# Tuning a minibinder against a carbohydrate-binding domain

An arginine sits on one of the target's loops, just after a phenylalanine and an aspartate, so that greasy, negative and positive side chains follow one another in a single short stretch. The target is a carbohydrate-binding domain-containing protein from Ignavibacteriota, and the binder is a helical miniprotein of 69 residues. All structures and binding effects described here come from computation, and none has been checked by experiment.

Target sequence: MKSIKAKKVKESRIPFDWNNEFWSDINSAELDYHRKENQQFPEVEVKICHSENDIILFWLVKEEEIVCNHKNHFDRVYQDSCVEFFVKPNGAKGYFNFEINCIGKILCYYVTDWIRNESGTLKGFSRLDLNDINKIQIENSIEESDTAADEWFMLVKIPKSILISNSELSELDYRKSWRGNFYKCADASSLPHWSSWNPVTELNFHQPKDFGEIIFE

Starting binder: SIVYELLRRFGVPYDPGDTYEQKLEKIQDELRRRLKQLEEQGKNPDEMKEVKKALEQVEEMLDQIAMQR

Computed backbone of the complex, before any changes:
């Protein structure tokens, strides 16, 4: 099980520049586990920190084909070039599956029962409130017309309040570690792939038993 | 089926080769477009309620697909 410490940073403007000194002390996760079904092996790194009000993720993705067909939140963004942050807060009944395509369109549920029924659907989940999805701040390097690039960046600021408003939690507990994983996919690309920070035992990202440890300092 | 009823009810064009998921996405796009128009007009509360209800139904069906992945 891999573990990462998310450093606490001040509430301030977060630079959208991978080489800025701000990021030099921020820990990274590498998505170096690749499913056997992968048709390419993307290079993916994510830096994670948090402030008083936000969880902050900065992604660097290198891949051969960048796909961005889905233009709306809650579209099937995992069919595009997509990065994912699954997180189970300490003491929570469920986990959040933030899935974000390369142009910043978000799909997210709060999953409380990850047993699959006969149709393969997870047994317990709820869609996040769209007004809360709209509070997530995204900066990305890819414009819809610029899909010829082979690398892209994305800075994501997730308000911590949406974890409370979309779950049973009354507060967030940082005294113990949280559980989570980072993923990269492109299910409907010409070179489909599924890569992760912590290894997954099946072609299925919804496996909390495989989550790593995230320590919010 | 409920998908074909929604396509007819809201006049949503689709291709014969469209999958179940593609049809639902086309319905969702049309419902979002209509809701935006109704909100800008600030009139027709019964139509707005009808569109919101249909959108919620389509979203539930799309949620099932997303959670099968």
């Amino acid at each position: 099980m891999k573990s990462i410490k998310a450093k606490k940073v001040k509430e301030s403007r977060i630079p959208f520049d991978w080489n800025n000194e701000f990021w030099s002390d921020i820990n990274s996760a590498e998505l170096d586990y690749h499913r056997k079904e992968n048709q390419q092996f993307p290079e993916v790194e994510v830096k994670i920190c948090h402030s008083e009000n936000d969880i902050i993720l900065f992604w660097l993705v290198k891949e051969e084909e960048i796909v961005c067909n889905h233009k709306n939140h809650f579209d099937r963004v995992y069919q595009d070039s997509c990065v994912e942050f699954f997180v189970k807060p300490n003491g929570a009944k469920g986990y959040f599956n933030f899935e974000i395509n390369c142009i910043g369109k978000i799909l997210c549920y709060y999953v409380t029962d990850w047993i699959r029924n006969e149709s393969g659907t997870l047994k317990g989940f709820s869609r996040l409130d769209l007004n809360d999805i709209n509070k997530i701040q995204i900066e990305n390097s890819i414009e819809e017309s610029d899909t010829a690039a082979d690398e892209w960046f994305m800075l994501v600021k997730i308000p911590k309040s949406i974890l409370i408003s979309n779950s049973e939690l009354s507060e967030l507990d940082y005294r113990k570690s949280w559980r989570g994983n980072f993923y990269k996919c492109a299910d409907a690309s010409s070179l489909p792939h599924w890569s992760s920070w912590n290894p997954v035992t099946e072609l299925n990202f919804h496996q909390p038993k495989d989550f790593g440890e995230i320590i919010f300092e | 089926s409920i998908v074909y009823e929604l396509l007819r009810r809201f006049g949503v064009p689709y291709d014969p080769g469209d999958t179940y998921e593609q049809k639902l996405e086309k319905i969702q796009d049309e419902l979002r477009r209509r809701l935006k128009q109704l909100e800008e007009q600030g009139k027709n509360p019964d139509e707005m309620k009808e569109v919101k209800k249909a959108l919620e139904q389509v979203e539930e069906m799309l949620d099932q697909i997303a959670m099968q992945r």

The binder's second helix faces that loop, the target's His73 to Arg76. Its third helix runs past the target's Arg127, Tyr109 and Phe125, and its terminal Arg69 reaches an acidic cluster. Every residue numbered 70 or higher belongs to the target, and all lower numbers mentioned belong to the binder. Each variant is compared with the reference, the best design up to that point.

## Gln64 to Phe, Ile65 to Thr, Gln68 to Arg, Arg69 to Lys

Predicted affinity falls sharply with these substitutions at the binder's C-terminal end. The variant cannot be placed reliably on the target, so only the old contacts offer clues.

Gln64 and Ile65 only graze the target, while Gln68 hydrogen-bonds to Thr121. Arg69 rests on Tyr78 and forms salt bridges with Glu84, Glu99 and Asp187. Lysine keeps the charge but lacks the broad guanidinium group that can span several carboxylates. That is a plausible cause, although the substitutions cannot be separated.

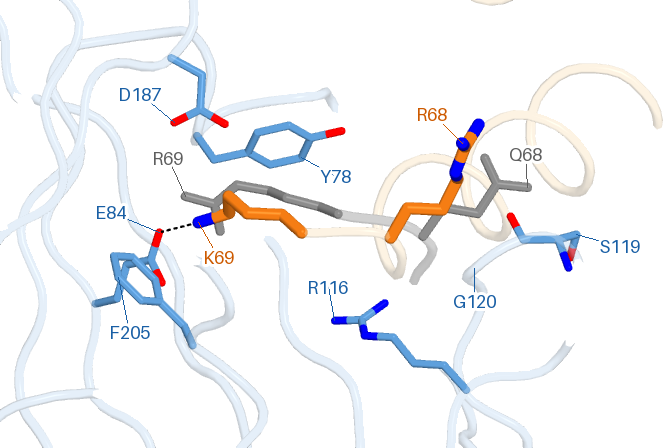
Arg69 to Lys and Gln68 to Arg, with old side chains in gray, new ones in orange, and target residues including Tyr78, Glu84, Arg116 and Asp187 in blue. Throughout, dashed lines are the polar contacts of just the one model drawn; only those that persist from model to model count as bonds in the text.

## Asp29 to Tyr, Asp63 to Asn

This pair is expected to hurt badly, and it too yields no trustworthy model of the complex. In the reference, Asp63 on the third helix hydrogen-bonds to the target's Tyr109 and pairs with Arg127. Asparagine has a similar shape but no charge, so it cannot form that salt bridge. Tyrosine may also be too bulky at position 29, where aspartate just brushes Asn72.

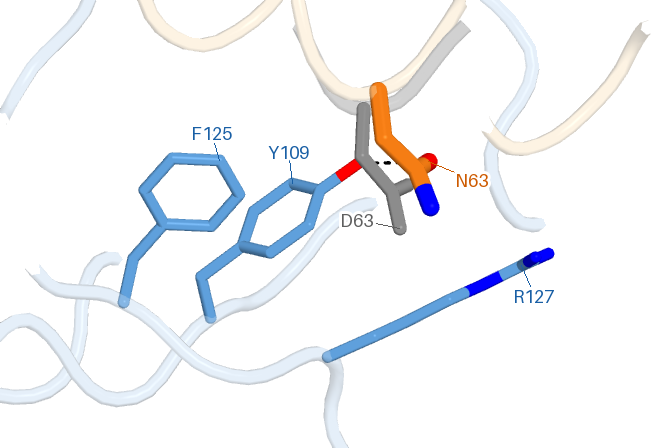
Asp63 to Asn beside the target's Tyr109, Phe125 and Arg127.

## Glu59 to Gln, Gln68 to Tyr

Predicted binding is essentially unchanged, and the starting design remains the reference. Gln59 still lies against the target's Arg127, though the hydrogen bond from its backbone is gone. Tyr68 keeps the backbone bond to Arg116 and the packing on Gly120 but gives up Thr121.

New contacts may compensate: the binder's Glu56 pairs with Arg127, and the backbone of Gln64 bonds to Thr121. Neither original side chain appears indispensable.

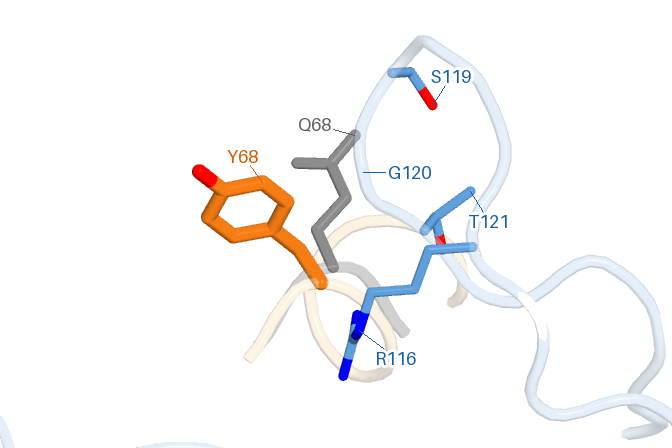
Gln68 to Tyr beside the target's Arg116, Ser119, Gly120 and Thr121.

## Glu21 to Asp, Glu25 to Asp, Glu59 to Leu, Glu60 to Asp

The variant is a better predicted binder and becomes the reference. On the second helix, Glu21 merely leans on the target's Arg76, whereas Asp21 adds a salt bridge and a hydrogen bond from its backbone. Asp25 preserves the salt bridge that Glu25 makes to the same arginine. Shorter, less flexible acids may hold it more economically.

On the third helix, Leu59 packs against Phe74 as well as Arg127, putting a hydrophobic side chain next to an aromatic ring. Position 60, previously without a lasting contact, now pairs with Arg127, as does Glu56. The gain belongs to the set as a whole.

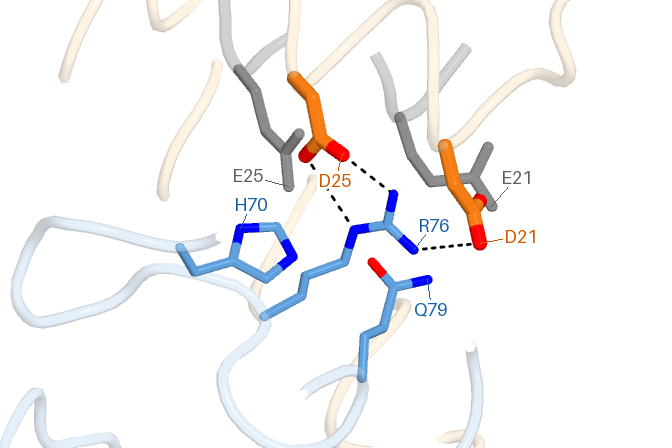
Glu21 to Asp and Glu25 to Asp near the target's His70, Arg76 and Gln79.

## Asp21 to Arg, Asp25 to Glu, Gln64 to Arg, Met67 to Leu

Here predicted affinity drops steeply. Arg21 replaces a salt bridge with a positive charge beside the target's Arg76, and repulsion is the most evident explanation. The other changes look mild. Glu25 still pairs with Arg76, Arg64 gains contact with Thr121, and Leu67 reproduces methionine's packing on Tyr109, Leu122 and Phe125. Retained contacts do not prove these substitutions harmless, however.

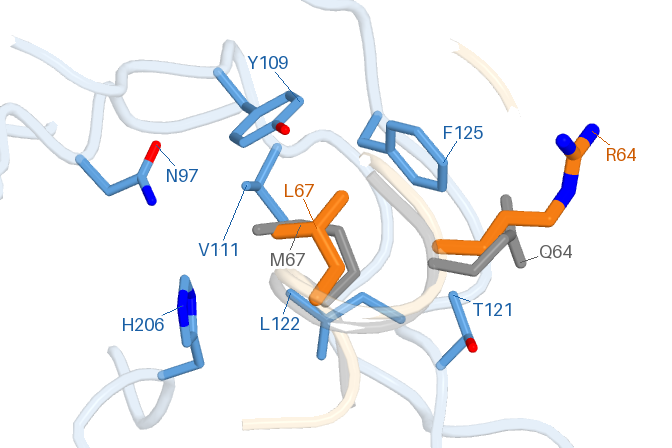
Met67 to Leu and Gln64 to Arg among the target's Tyr109, Thr121, Leu122 and Phe125.

## Gln28 to Ala, Gln64 to Val

Together these substitutions are predicted to be beneficial, and both are carried forward. Each glutamine is peripheral, with Gln28 skimming the target's Asp75 and Gln64 skimming Thr121 and Phe125. Ala28 makes no persistent contact, and Val64 only grazes Thr121.

Elsewhere, Asp29 gains a hydrogen bond to Asn72 and the backbone of Leu59 gains one to Arg127, but Arg32 loses a salt bridge with Asp75. Trimming flexible side chains may let the helices settle differently, though the contacts give no clear explanation.

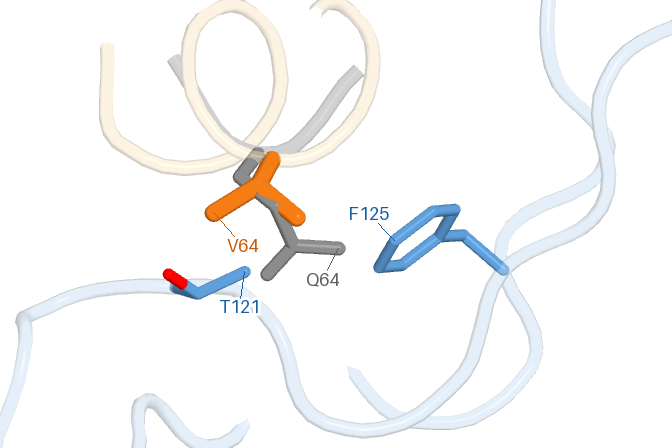
Gln64 to Val near the target's Thr121 and Phe125.

## Gln22 to Glu, Asp60 to Asn

Predicted affinity rises, making this variant the new reference. Glu22 barely reaches the target's Arg76 but adds negative charge in its neighborhood. Asn60 gives up the salt bridge with Arg127, which may be affordable because Glu56 and Asp63 already serve that arginine.

Meanwhile, the binder's Arg32 regains its pairing with Asp75, and Leu62 comes to rest on Arg76. These indirect shifts could matter as much as the new side chains.

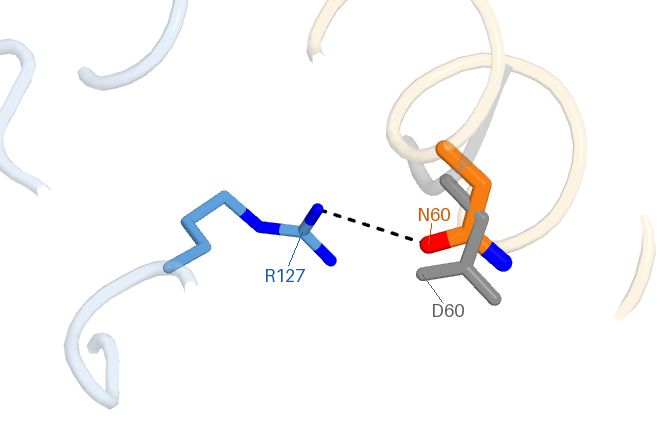
Asp60 to Asn next to the target's Arg127.

## Glu22 to Pro, Ile65 to Val

The result is a much poorer predicted binder. Both positions touch the target only faintly, before and after, yet packing is lost elsewhere: Asp21 on Arg76, Leu59 on Phe74, and Asp63 on Arg127. Proline lacks the backbone amide hydrogen used in helical bonding, so it may distort the second helix. The smaller valine could also contribute.

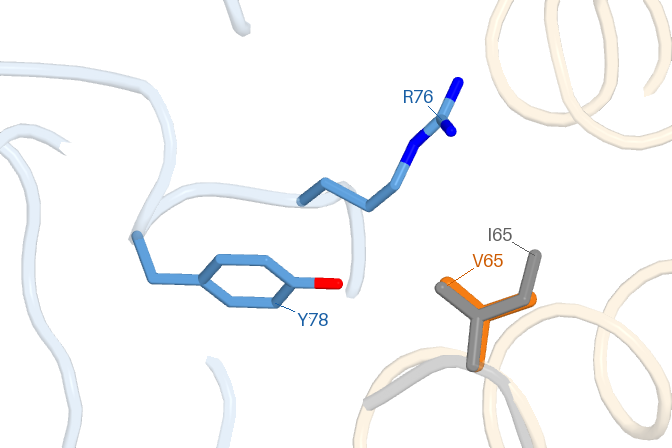
Ile65 to Val near the target's Arg76 and Tyr78.

## Ala66 to Glu, Met67 to Leu

These neighboring substitutions are predicted to be strongly deleterious, and no dependable binding geometry emerges. Ala66 sits against the target's Tyr109, where a long, charged glutamate probably fits poorly. Leu67 keeps methionine's contacts in an earlier variant, which points suspicion toward Glu66. Still, both variants containing Leu67 fare badly, so it is not cleared.

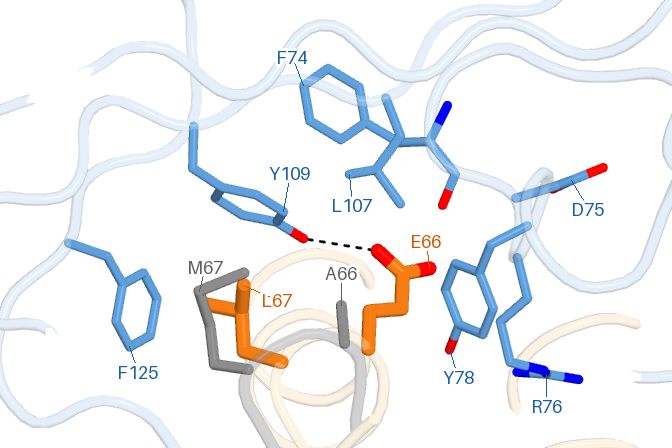
Ala66 to Glu and Met67 to Leu, with target residues including Phe74, Tyr78, Leu107, Tyr109 and Phe125.

## Tyr20 to Ile, Asp21 to Glu, Arg32 to Lys, Val64 to Gln

Predicted binding is greatly reduced. Glu21 touches the target's Arg76 without a salt bridge, just as in the starting design. Arg32 packs on Asn72, bonds to the backbone of His73 and pairs with Asp75, and Lys32 sustains none of this. Position 20 stays off the interface.

Gln64 does gain a hydrogen bond to the backbone of Leu122 and packs on Phe125, but the losses along the second helix seem to outweigh that.

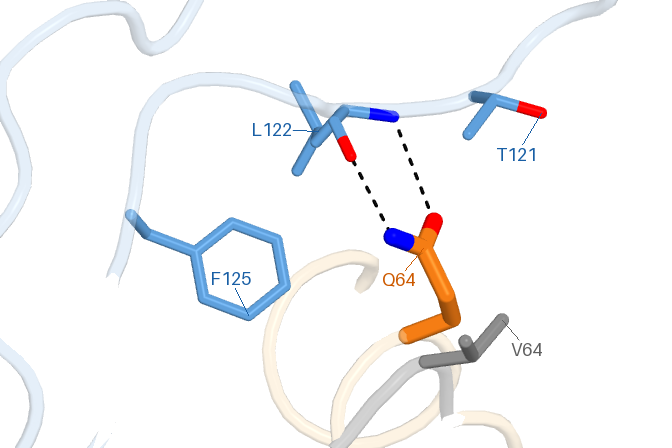
Val64 to Gln beside the target's Thr121, Leu122 and Phe125.

## Asp25 to Asn, Gln68 to Met

A large fall in predicted affinity follows. Neutral Asn25 loses the salt bridge with the target's Arg76. Met68 keeps the packing on Gly120 and Thr121 but not the hydrogen bond to Thr121. Since the Tyr68 variant drops that bond at no net cost, the missing charge at position 25 is the likelier cause.

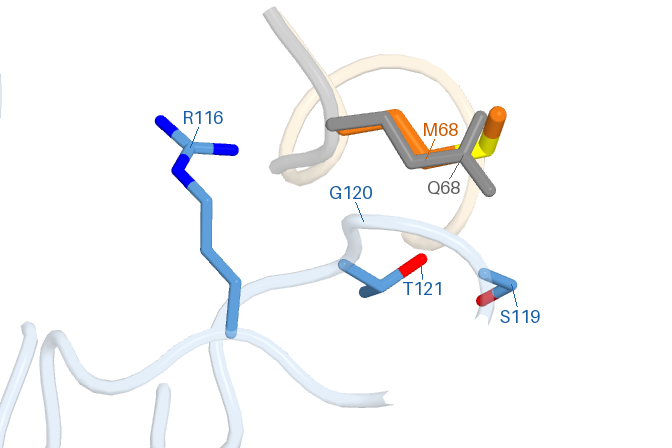
Gln68 to Met against the target's Arg116, Gly120 and Thr121.

## Asp21 to Leu, Asp25 to Phe

Making both positions hydrophobic is expected to hurt considerably. Phe25 packs on the target's Arg76 and Leu21 hardly reaches it, so neither salt bridge survives. Leu59 also leaves Phe74, and Leu62 leaves Arg76. Aromatic rings can stack favorably on arginine, but here that appears a poor exchange for charge pairing.

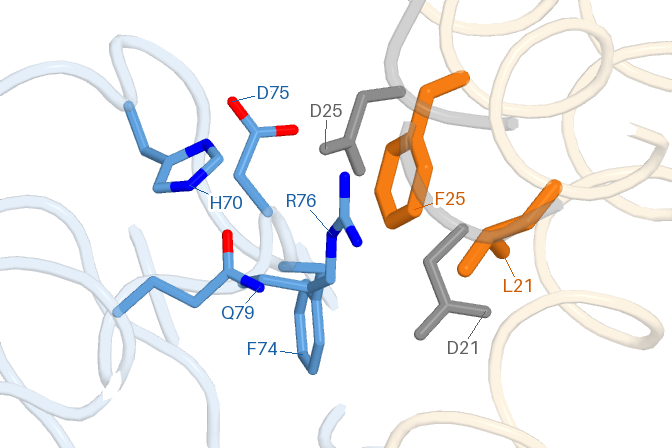
Asp21 to Leu and Asp25 to Phe near the target's Phe74, Asp75 and Arg76.

## Glu22 to Arg, Arg32 to Val, Glu56 to Asn, Gln68 to Met

This combination is a far weaker predicted binder. Val32 is too short and nonpolar to replace arginine's bonds with the target's His73 and Asp75, and Asn56 no longer pairs with Arg127. Arg22 makes no stable contact, and Met68 again lacks the hydrogen bond to Thr121. Leu59 loses its packing too, so the damage is probably shared.

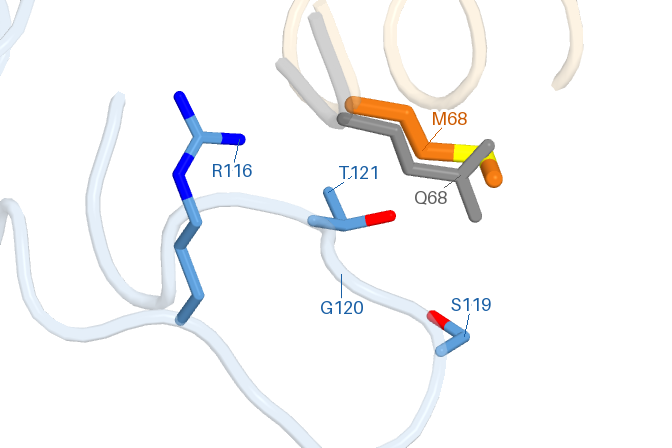
Gln68 to Met with the target's Arg116, Ser119, Gly120 and Thr121.

## Glu22 to Arg, Asp25 to Glu

Predicted affinity declines markedly. Glu25 keeps the salt bridge with the target's Arg76 and adds a bond to its backbone, but also presses against the like-charged Asp75. Arg32 loses hold of Asn72 and His73, and Leu59 slips off Phe74. The longer acid may displace the helix, although the charge reversal at position 22 could be responsible instead.

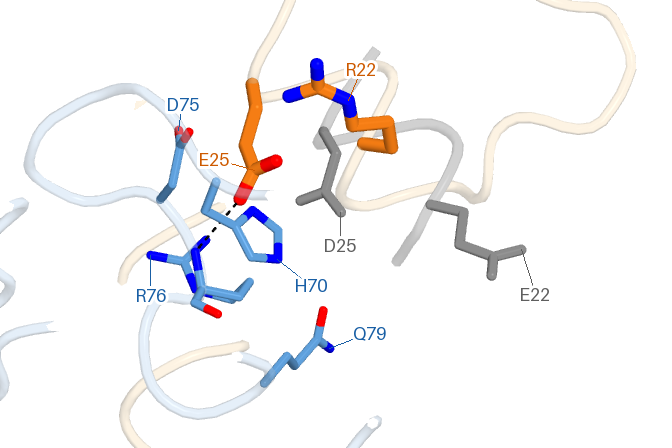
Glu22 to Arg and Asp25 to Glu near the target's Asp75, Arg76 and Gln79.

## Asp25 to Ser, Leu59 to Ile

The pair is predicted to be highly deleterious. Ser25 offers the target's Arg76 a hydrogen bond in place of a salt bridge, and Leu62 no longer packs on that arginine. Ile59 still touches Arg127 but misses Phe74, perhaps because it branches closer to the backbone than leucine does. Either change could account for the loss.

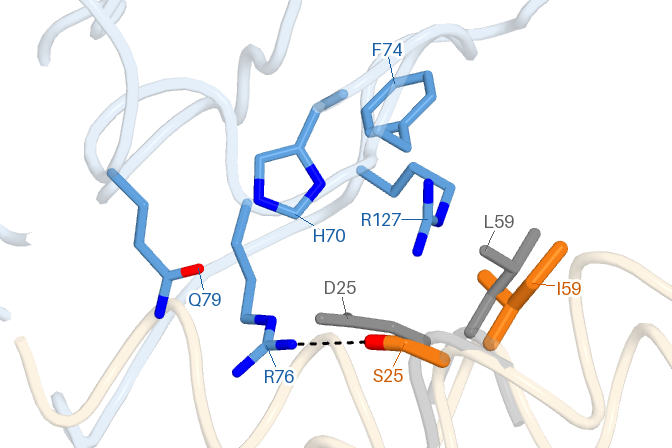
Leu59 to Ile and Asp25 to Ser with the target's Phe74, Arg76 and Arg127.

## What the target asks of a binder

The best design overall is the reference established by Gln22 to Glu and Asp60 to Asn. Relative to the start, it carries Asp21, Glu22, Asp25, Ala28, Leu59, Asn60 and Val64. Its predicted binding is much improved, and its interface is modeled with confidence.

Final binder: SIVYELLRRFGVPYDPGDTYDEKLDKIADELRRRLKQLEEQGKNPDEMKEVKKALEQVLNMLDVIAMQR

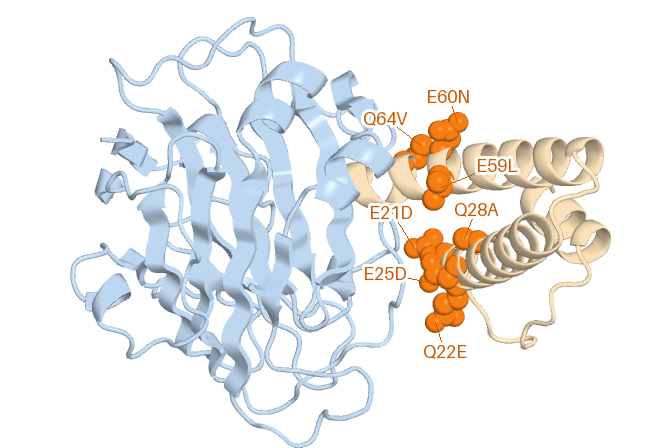
The final complex, with the target in pale blue, the binder in pale orange, and side chains that differ from the start as orange spheres.

Because substitutions are always tested in groups, preferences at single positions are inferences. The predictions favor short acids at binder positions 21 and 25 for the target's Arg76, and acids at 56 and 63 for Arg127. They favor arginine over lysine both at 32, facing His73 and Asp75, and at 69, facing Glu84, Glu99 and Asp187.

Between these charged anchors, the models prefer leucine at 59 against Phe74, alanine at 66 against Tyr109, and methionine at 67 against Tyr109, Leu122 and Phe125. Small side chains suit the margins at 28 and 64, and position 60 needs no charge. The predictions argue against positive charge at 21 or 22, uncharged replacements for the anchoring acids, proline at 22, and a large charged residue at 66.